Biochemist: The target is a bacterial acylphosphatase: MSEKRMQVFFSGTVQGVGFRFTAERLARRFPITGFVRNTEDRRVEMTAEGEEASLVEFLTAIRESGMKDYIRDVEAHWSKADGTFHRFLIEF

The starting binder is a nanobody of 123 residues: QVQLQESGGGLVQAGGSLRLSCAASGQTSSINAMGWFRQAPGKEREFVALIESGTGYPYYADSVQGRFTISRDNAETTVYLQMNSLKPEDTAVYYCAAIVSSRSGGGYETMYWGQGTQVTVSS

In silico complex, binder last:
Amino acid sequence: MSEKRMQVFFSGTVQGVGFRFTAERLARRFPITGFVRNTEDRRVEMTAEGEEASLVEFLTAIRESGMKDYIRDVEAHWSKADGTFHRFLIEF
Amino acid sequence: QVQLQESGGGLVQAGGSLRLSCAASGQTSSINAMGWFRQAPGKEREFVALIESGTGYPYYADSVQGRFTISRDNAETTVYLQMNSLKPEDTAVYYCAAIVSSRSGGGYETMYWGQGTQVTVSS
Repeated sequence: MSEKRMQVFFSGTVQGVGFRFTAERLARRFPITGFVRNTEDRRVEMTAEGEEASLVEFLTAIRESGMKDYIRDVEAHWSKADGTFHRFLIEF
Repeated sequence: QVQLQESGGGLVQAGGSLRLSCAASGQTSSINAMGWFRQAPGKEREFVALIESGTGYPYYADSVQGRFTISRDNAETTVYLQMNSLKPEDTAVYYCAAIVSSRSGGGYETMYWGQGTQVTVSS
């Protein structure tokens, strides 16, 4: 069983709406690690590591959350996990 | 356009308690979260606790979970950090922080910082 890394960029009116806090609360329900942060180009960047099924379920939970109507586009990039994260954190 | 004023720092023995306060003024309706970061000598500033505006949902760093409690007044312009079971490793300058959204043309966030208050925990 190999762990994956998912790097996701959320576009829309995603900053200033509680997006990062929502993502962190949801992350607690899944066996995943990583981070979420605001970017200077007004997107939200999220990188998560875990089993692929868990990562897909986590991303789906975000897209179906109270943030649903703020998200215009989701860009996801997949790679091998490298085990750099100990838990899921908001980066400030 | 947000100003933050901390109070409550000081010297305390290990195992003791201290309560920090931070009052926000200015354009406080744009605050998404308020809370505390800290910086020990020779270390980077680190997250301690935040409370989300509106919901009142608290977030804690692992190192303080179960020992520190963040709360706010009814007007949501003052936040408090109750620090119990203090350890020498909690020694740091504690900075009040506010996460503020901009509404001109779209959503983005800016961090505002207080001046900091020293907390020293003696062994």

Where do the two meet?

Structural biologist: Nothing here is measured in a lab: the structures are predicted, and each effect is judged by the prediction model's score for the interface. Numbering runs sequentially along each chain, with no antibody scheme.

The target offers a helix carrying R20, F21, E24, R25 and R28, a loop around Q15 and G16, strand residues N38 and R42, and a final stretch from R87 to F92. The binder's A33, L50, E52 and Y59 gather around target F21, while its F37, F47 and I99 meet target F92. CDR1 and CDR3 both reach the target's G16 loop.

Biochemist: What does G107Q, in the binder's CDR3, do?

Structural biologist: It leaves the score about level. The glycine only grazes target Q15 and R42, whereas glutamine rests against target T13 and hydrogen bonds to the backbone of G16. These added contacts bring no clear benefit, so the starting sequence remains the working design.

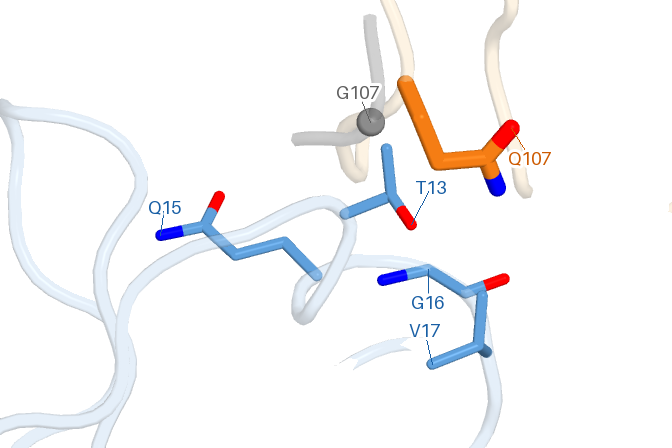
G107Q near target T13, Q15, G16 and V17, with the old side chain in gray, the new one in orange and target residues in blue. Each close-up shows one of several predicted models, with close polar atoms joined by dashes; a bond that most other predictions lack is treated as absent in the text.

Biochemist: And E109S, in the same loop?

Structural biologist: That mutant is far inferior by the score. Binder E109 lies against target G16, forms a salt bridge with R20 and hydrogen bonds to N38. With serine, the model finds no reliable placement for the binder. A short, neutral side chain probably cannot span those partners or balance the arginine's charge.

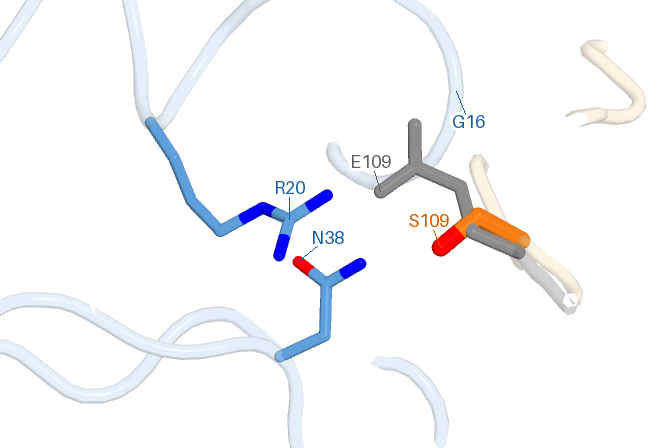
E109S overlaid on the earlier pose, with target G16, R20 and N38.

Biochemist: How does Y57E fare in CDR2?

Structural biologist: By the score, it is inferior. The tyrosine leans on target R25, and with glutamate the docking becomes uncertain. An acid might seem a natural partner for arginine, but the result suggests that a broad ring suits this spot better.

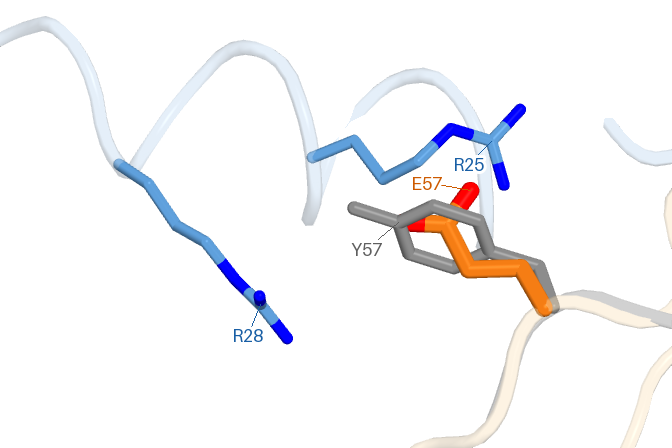
Y57E overlaid on the earlier pose, with target R25 and R28.

Biochemist: Back in CDR3, what about G106Q?

Structural biologist: The score is essentially unchanged. The glycine has no consistent contact with the target, and glutamine merely brushes target R42. Elsewhere, binder L50 loses its contact with target F21. The position seems to tolerate a side chain without profiting from it, and the mutation is not kept.

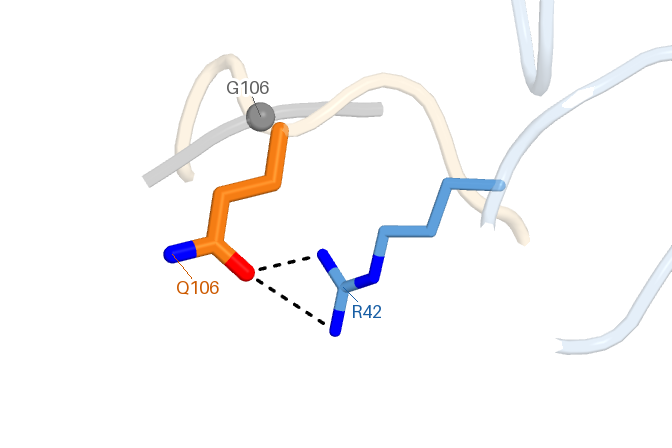
G106Q beside target R42.

Biochemist: What happens with Y57N?

Structural biologist: It comes out far inferior by the score. The ring that lies against target R25 is gone, and the binder can no longer be placed with confidence. Asparagine is neutral, so the setback it shares with glutamate more likely reflects lost aromatic surface than charge alone.

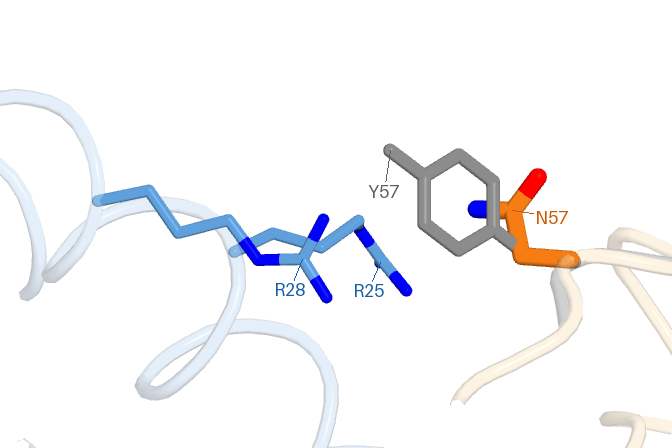
Y57N superimposed on the earlier pose, beside target R25 and R28.

Biochemist: And Y59W, also in CDR2?

Structural biologist: This one is far inferior by the score too. Binder Y59 fits against F21, E24 and R25 on the target helix and hydrogen bonds to R25. The tryptophan mutant has no dependable predicted arrangement. Its side chain is still aromatic, but it is bulkier and lacks the hydroxyl, and either difference could spoil the fit.

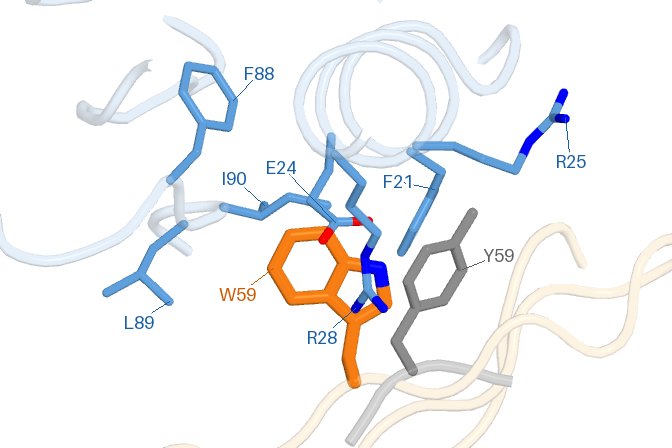
Y59W among target F21, E24, R25, R28 and F88 to I90.

Biochemist: What do G54S and Y57W do together in CDR2?

Structural biologist: The pair is superior by the score and becomes the working design. Binder position 54 makes no lasting target contact as glycine or serine. At 57, the tyrosine's contact with target R25 gives way to tryptophan lying against R28. A large ring is a good surface for arginine's flat, charged end, but the mutations arrive together, so neither can take the credit alone.

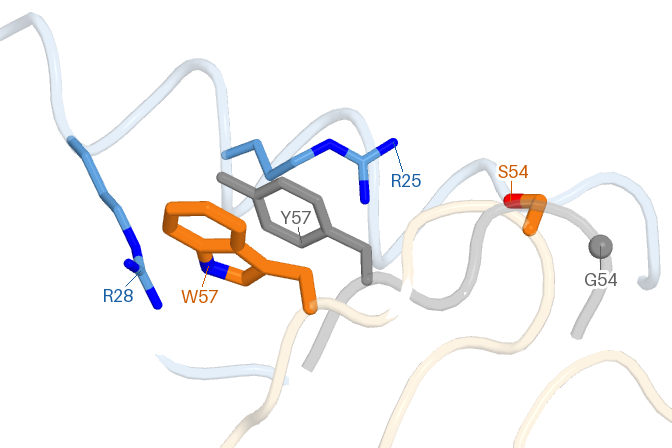
Y57W and G54S, with target R25 and R28.

Biochemist: With those in place, how does Y59W do?

Structural biologist: Again it is far inferior by the score. In this working design, binder Y59 touches target F21, E24 and I90 and still hydrogen bonds to R25. Tryptophan leaves the docking unresolved. The same outcome in two backgrounds suggests that this niche is particular about ring shape or hydrogen bonding.

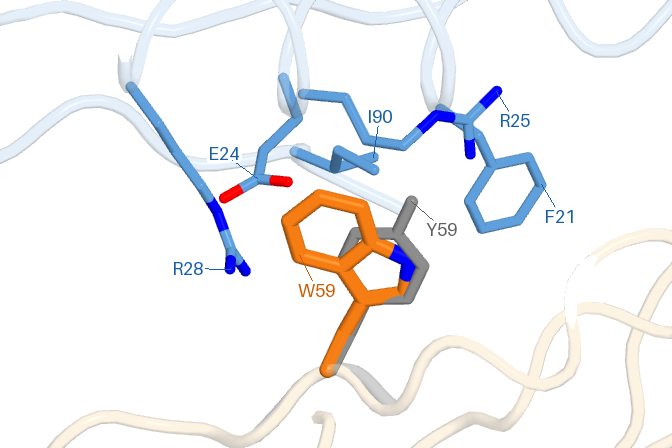
Y59W overlaid on the earlier pose, with target F21, E24, R25, R28 and I90.

Biochemist: What about G107E in CDR3?

Structural biologist: The mutant is inferior by the score. Binder G107 now shares a backbone-to-backbone hydrogen bond with target Q15. Glutamate trades that for packing and a salt bridge with target R42. Glutamine is tolerated here in the starting design, so glycine is not always required; perhaps the new charge pair simply fails to repay the lost backbone bond.

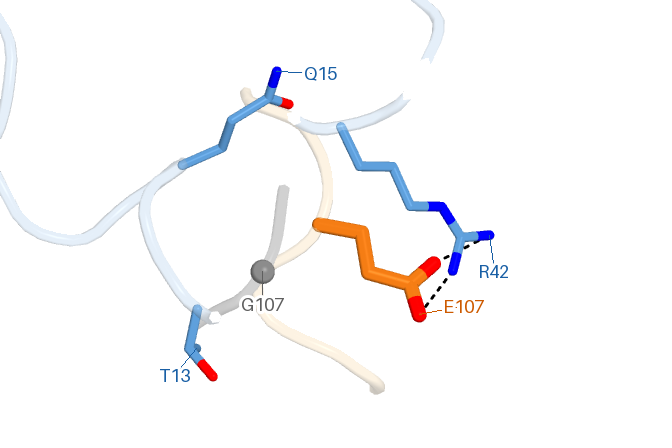
G107E with target T13, Q15 and R42.

Biochemist: In CDR1, what is the effect of N32L?

Structural biologist: It is superior by the score, and it joins the working design. The asparagine hydrogen bonds to the backbone of target G16, while leucine nestles against that same residue. Glycine leaves its backbone open to close approach, and leucine may cover it without the cost of stripping water from a polar amide.

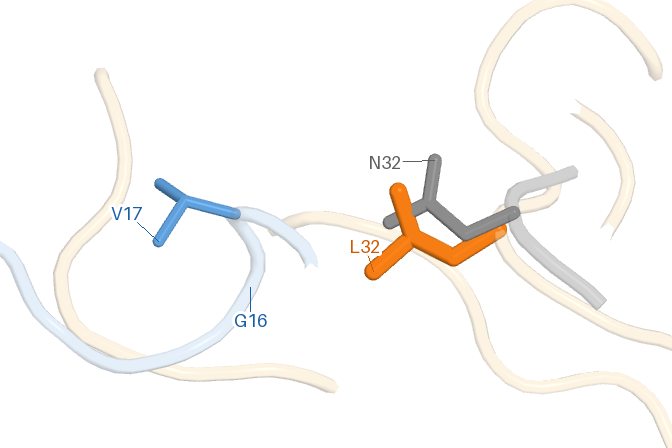
N32L next to target G16 and V17.

Biochemist: And A33M in CDR1 combined with Y59Q in CDR2?

Structural biologist: By the score, that combination is far inferior. Binder A33 sits against target F21, and binder Y59 contacts F21, E24 and I90 while hydrogen bonding to R25. The mutant yields no trustworthy complex. Methionine may crowd F21, and glutamine gives up the ring's packing, but their effects cannot be separated.

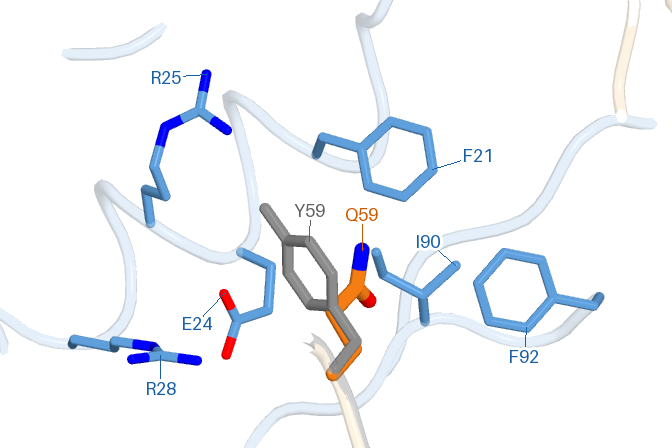
Y59Q overlaid on the earlier pose, with target F21, E24, R25, R28, I90 and F92.

Biochemist: What does L50I do in CDR2?

Structural biologist: It proves superior by the score and is carried forward. Leucine at this stage contacts target F92, whereas isoleucine reaches both F21 and F92. Its neighbours adjust too: binder W57 gains contact with target R25, and binder Y59 leaves F21 while picking up target R87 and L89. Branching closer to the backbone may fill the space between the two phenylalanines better, although the wider rearrangement could matter as much.

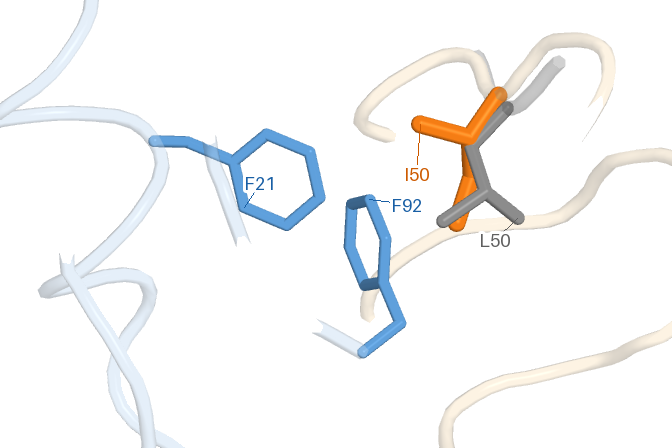
L50I with target F21 and F92.

Biochemist: How about W57E together with Y59D?

Structural biologist: The double mutant is far inferior by the score. Binder W57 lies against target R25 and R28 and hydrogen bonds to E24. Binder Y59 touches target E24, R87, L89, I90 and F92, with a hydrogen bond to the I90 backbone.

In the mutant, E57 keeps the R25 contact and forms a salt bridge with R28, while D59 pairs with R87 but sits near the like charge of target E24. Binder P58 gains a backbone hydrogen bond to target R28, and binder S101 and E109 gain packing against target G16. Lost aromatic surface and charge repulsion plausibly outweigh all these additions.

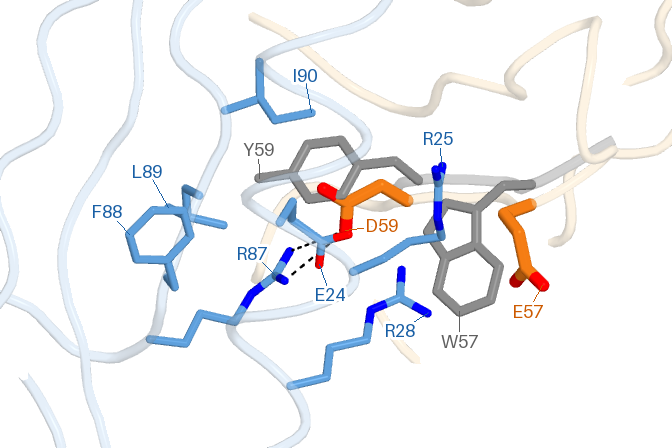
W57E and Y59D amid target E24, R25, R28 and R87 to I90.

Biochemist: What if W57Y puts the original tyrosine back?

Structural biologist: The two are about equal by the score, so W57 stays. Like tryptophan, tyrosine lies against target R25 and R28 and hydrogen bonds to E24. It also adds packing with E24 and a hydrogen bond to R28. Either ring appears to serve in this background, which is further reason not to credit tryptophan alone for the earlier gain alongside G54S.

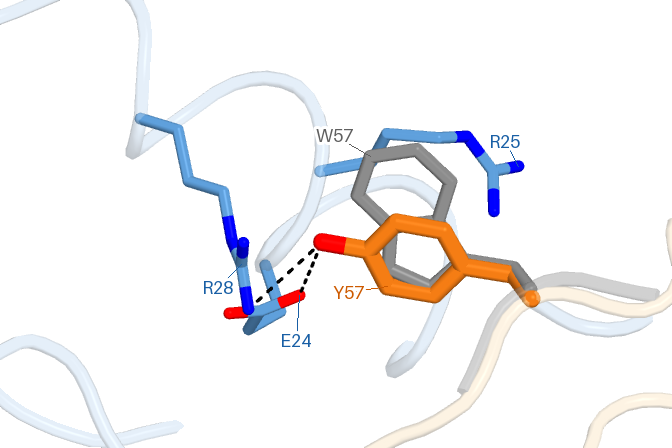
W57Y with target E24, R25 and R28.

Biochemist: Returning to CDR3, what comes of E109L?

Structural biologist: Leucine is far inferior by the score. In the working design, binder E109 hydrogen bonds to target N38 and the G16 backbone and keeps its salt bridge with R20. The model cannot settle on a position for the mutant. Leucine has comparable bulk, but its side chain can make none of those bonds, so filling the space is apparently not enough.

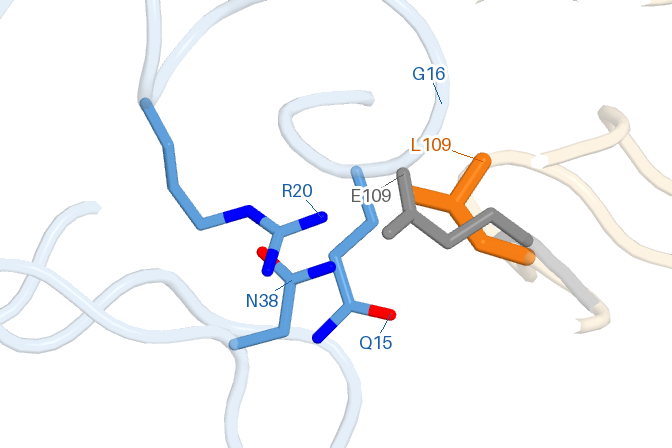
E109L overlaid on the earlier pose, with target Q15, G16, R20 and N38.

Biochemist: And E109P?

Structural biologist: Likewise far inferior by the score, with no convincing docking. Proline removes the carboxylate that links target G16, R20 and N38, and it may also distort the binder's loop. Since serine and leucine fare badly too, the missing carboxylate is the simplest shared explanation.

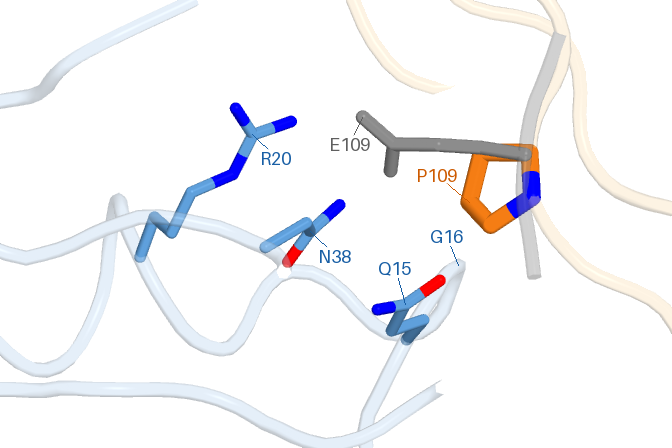
E109P superimposed on the earlier pose, near target Q15, G16, R20 and N38.

Biochemist: What about L32N in CDR1 with Y108F in CDR3?

Structural biologist: Together they are far inferior by the score. Binder position 32 goes from packing against target G16 back to hydrogen bonding with its backbone. At binder position 108, phenylalanine keeps the contact with target R42, but the backbone-to-backbone bond with Q15 disappears. That bond does not use the tyrosine's hydroxyl, so its loss may reflect a shift of the loop. Undoing N32L probably contributes, and the cost of Y108F alone is unknown.

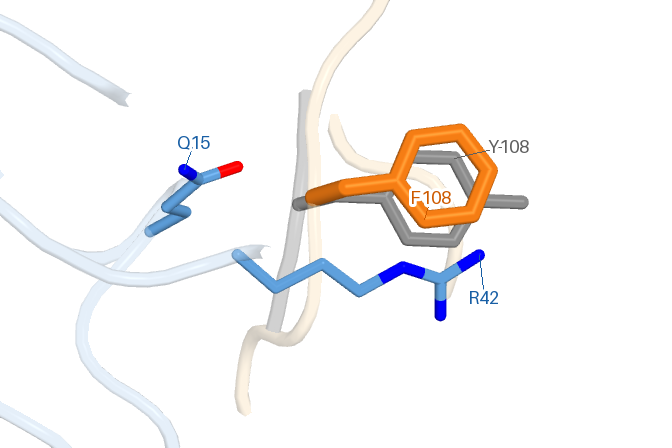
Y108F with target Q15 and R42.

Biochemist: How does A33G fare in CDR1?

Structural biologist: It is inferior by the score, so alanine stays. Binder A33 touches target F21, while glycine makes no persistent target contact. Removing the methyl group probably leaves a small gap beside the ring and may loosen the loop. Binder Y59 also loses its contact with target R87.

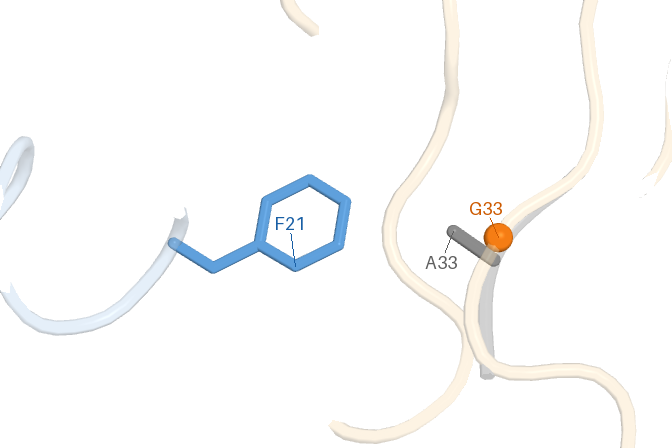
A33G beside target F21.

Biochemist: Which design is best overall?

Structural biologist: The working design carrying N32L, L50I, G54S and Y57W. It is far superior to the start by the score, and its interface is predicted with confidence, though whether it really binds is unknown.

Its sequence is: QVQLQESGGGLVQAGGSLRLSCAASGQTSSILAMGWFRQAPGKEREFVAIIESSTGWPYYADSVQGRFTISRDNAETTVYLQMNSLKPEDTAVYYCAAIVSSRSGGGYETMYWGQGTQVTVSS

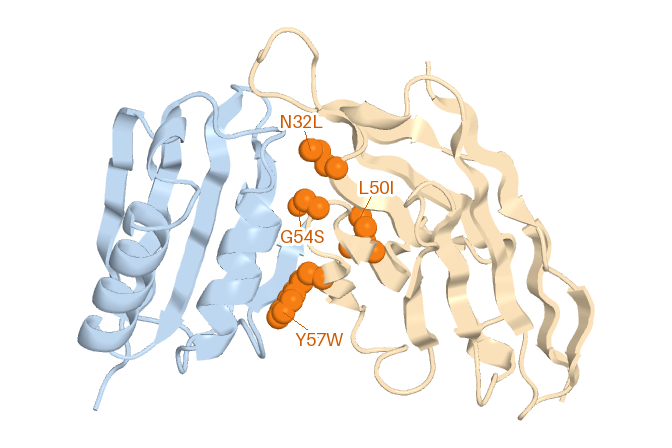
The whole final complex, with the target in pale blue, the binder in pale orange and the side chains that differ from the start as orange spheres.

Biochemist: So what does this target want from a binder?

Structural biologist: The predictions favor a closely fitted hydrophobic patch around target F21 and F92. On the binder, that means alanine at 33 and isoleucine at 50, alongside F37, F47 and I99, which contact F92 but are untested by mutation. Leucine is preferred to asparagine at binder position 32, over target G16.

Along the target's helix and final stretch, they favor aromatic side chains that can also hydrogen bond: tryptophan or tyrosine at binder position 57, and tyrosine at 59. In CDR3, they favor glutamate at 109 to join target R20, N38 and the G16 backbone, with binder Y108 best retained beside target Q15 and R42. Binder E52 and D62 add predicted salt bridges to target R25 and R87 respectively, though their importance is untested.

The predictions argue against removing the carboxylate at binder position 109, trimming 33 to glycine, enlarging 59 to tryptophan, or exchanging the CDR2 rings for smaller polar side chains. They also discourage adding acids simply because arginines are near: the mutants with new acids at binder positions 57, 59 or 107 are all inferior by the score, even where a salt bridge forms.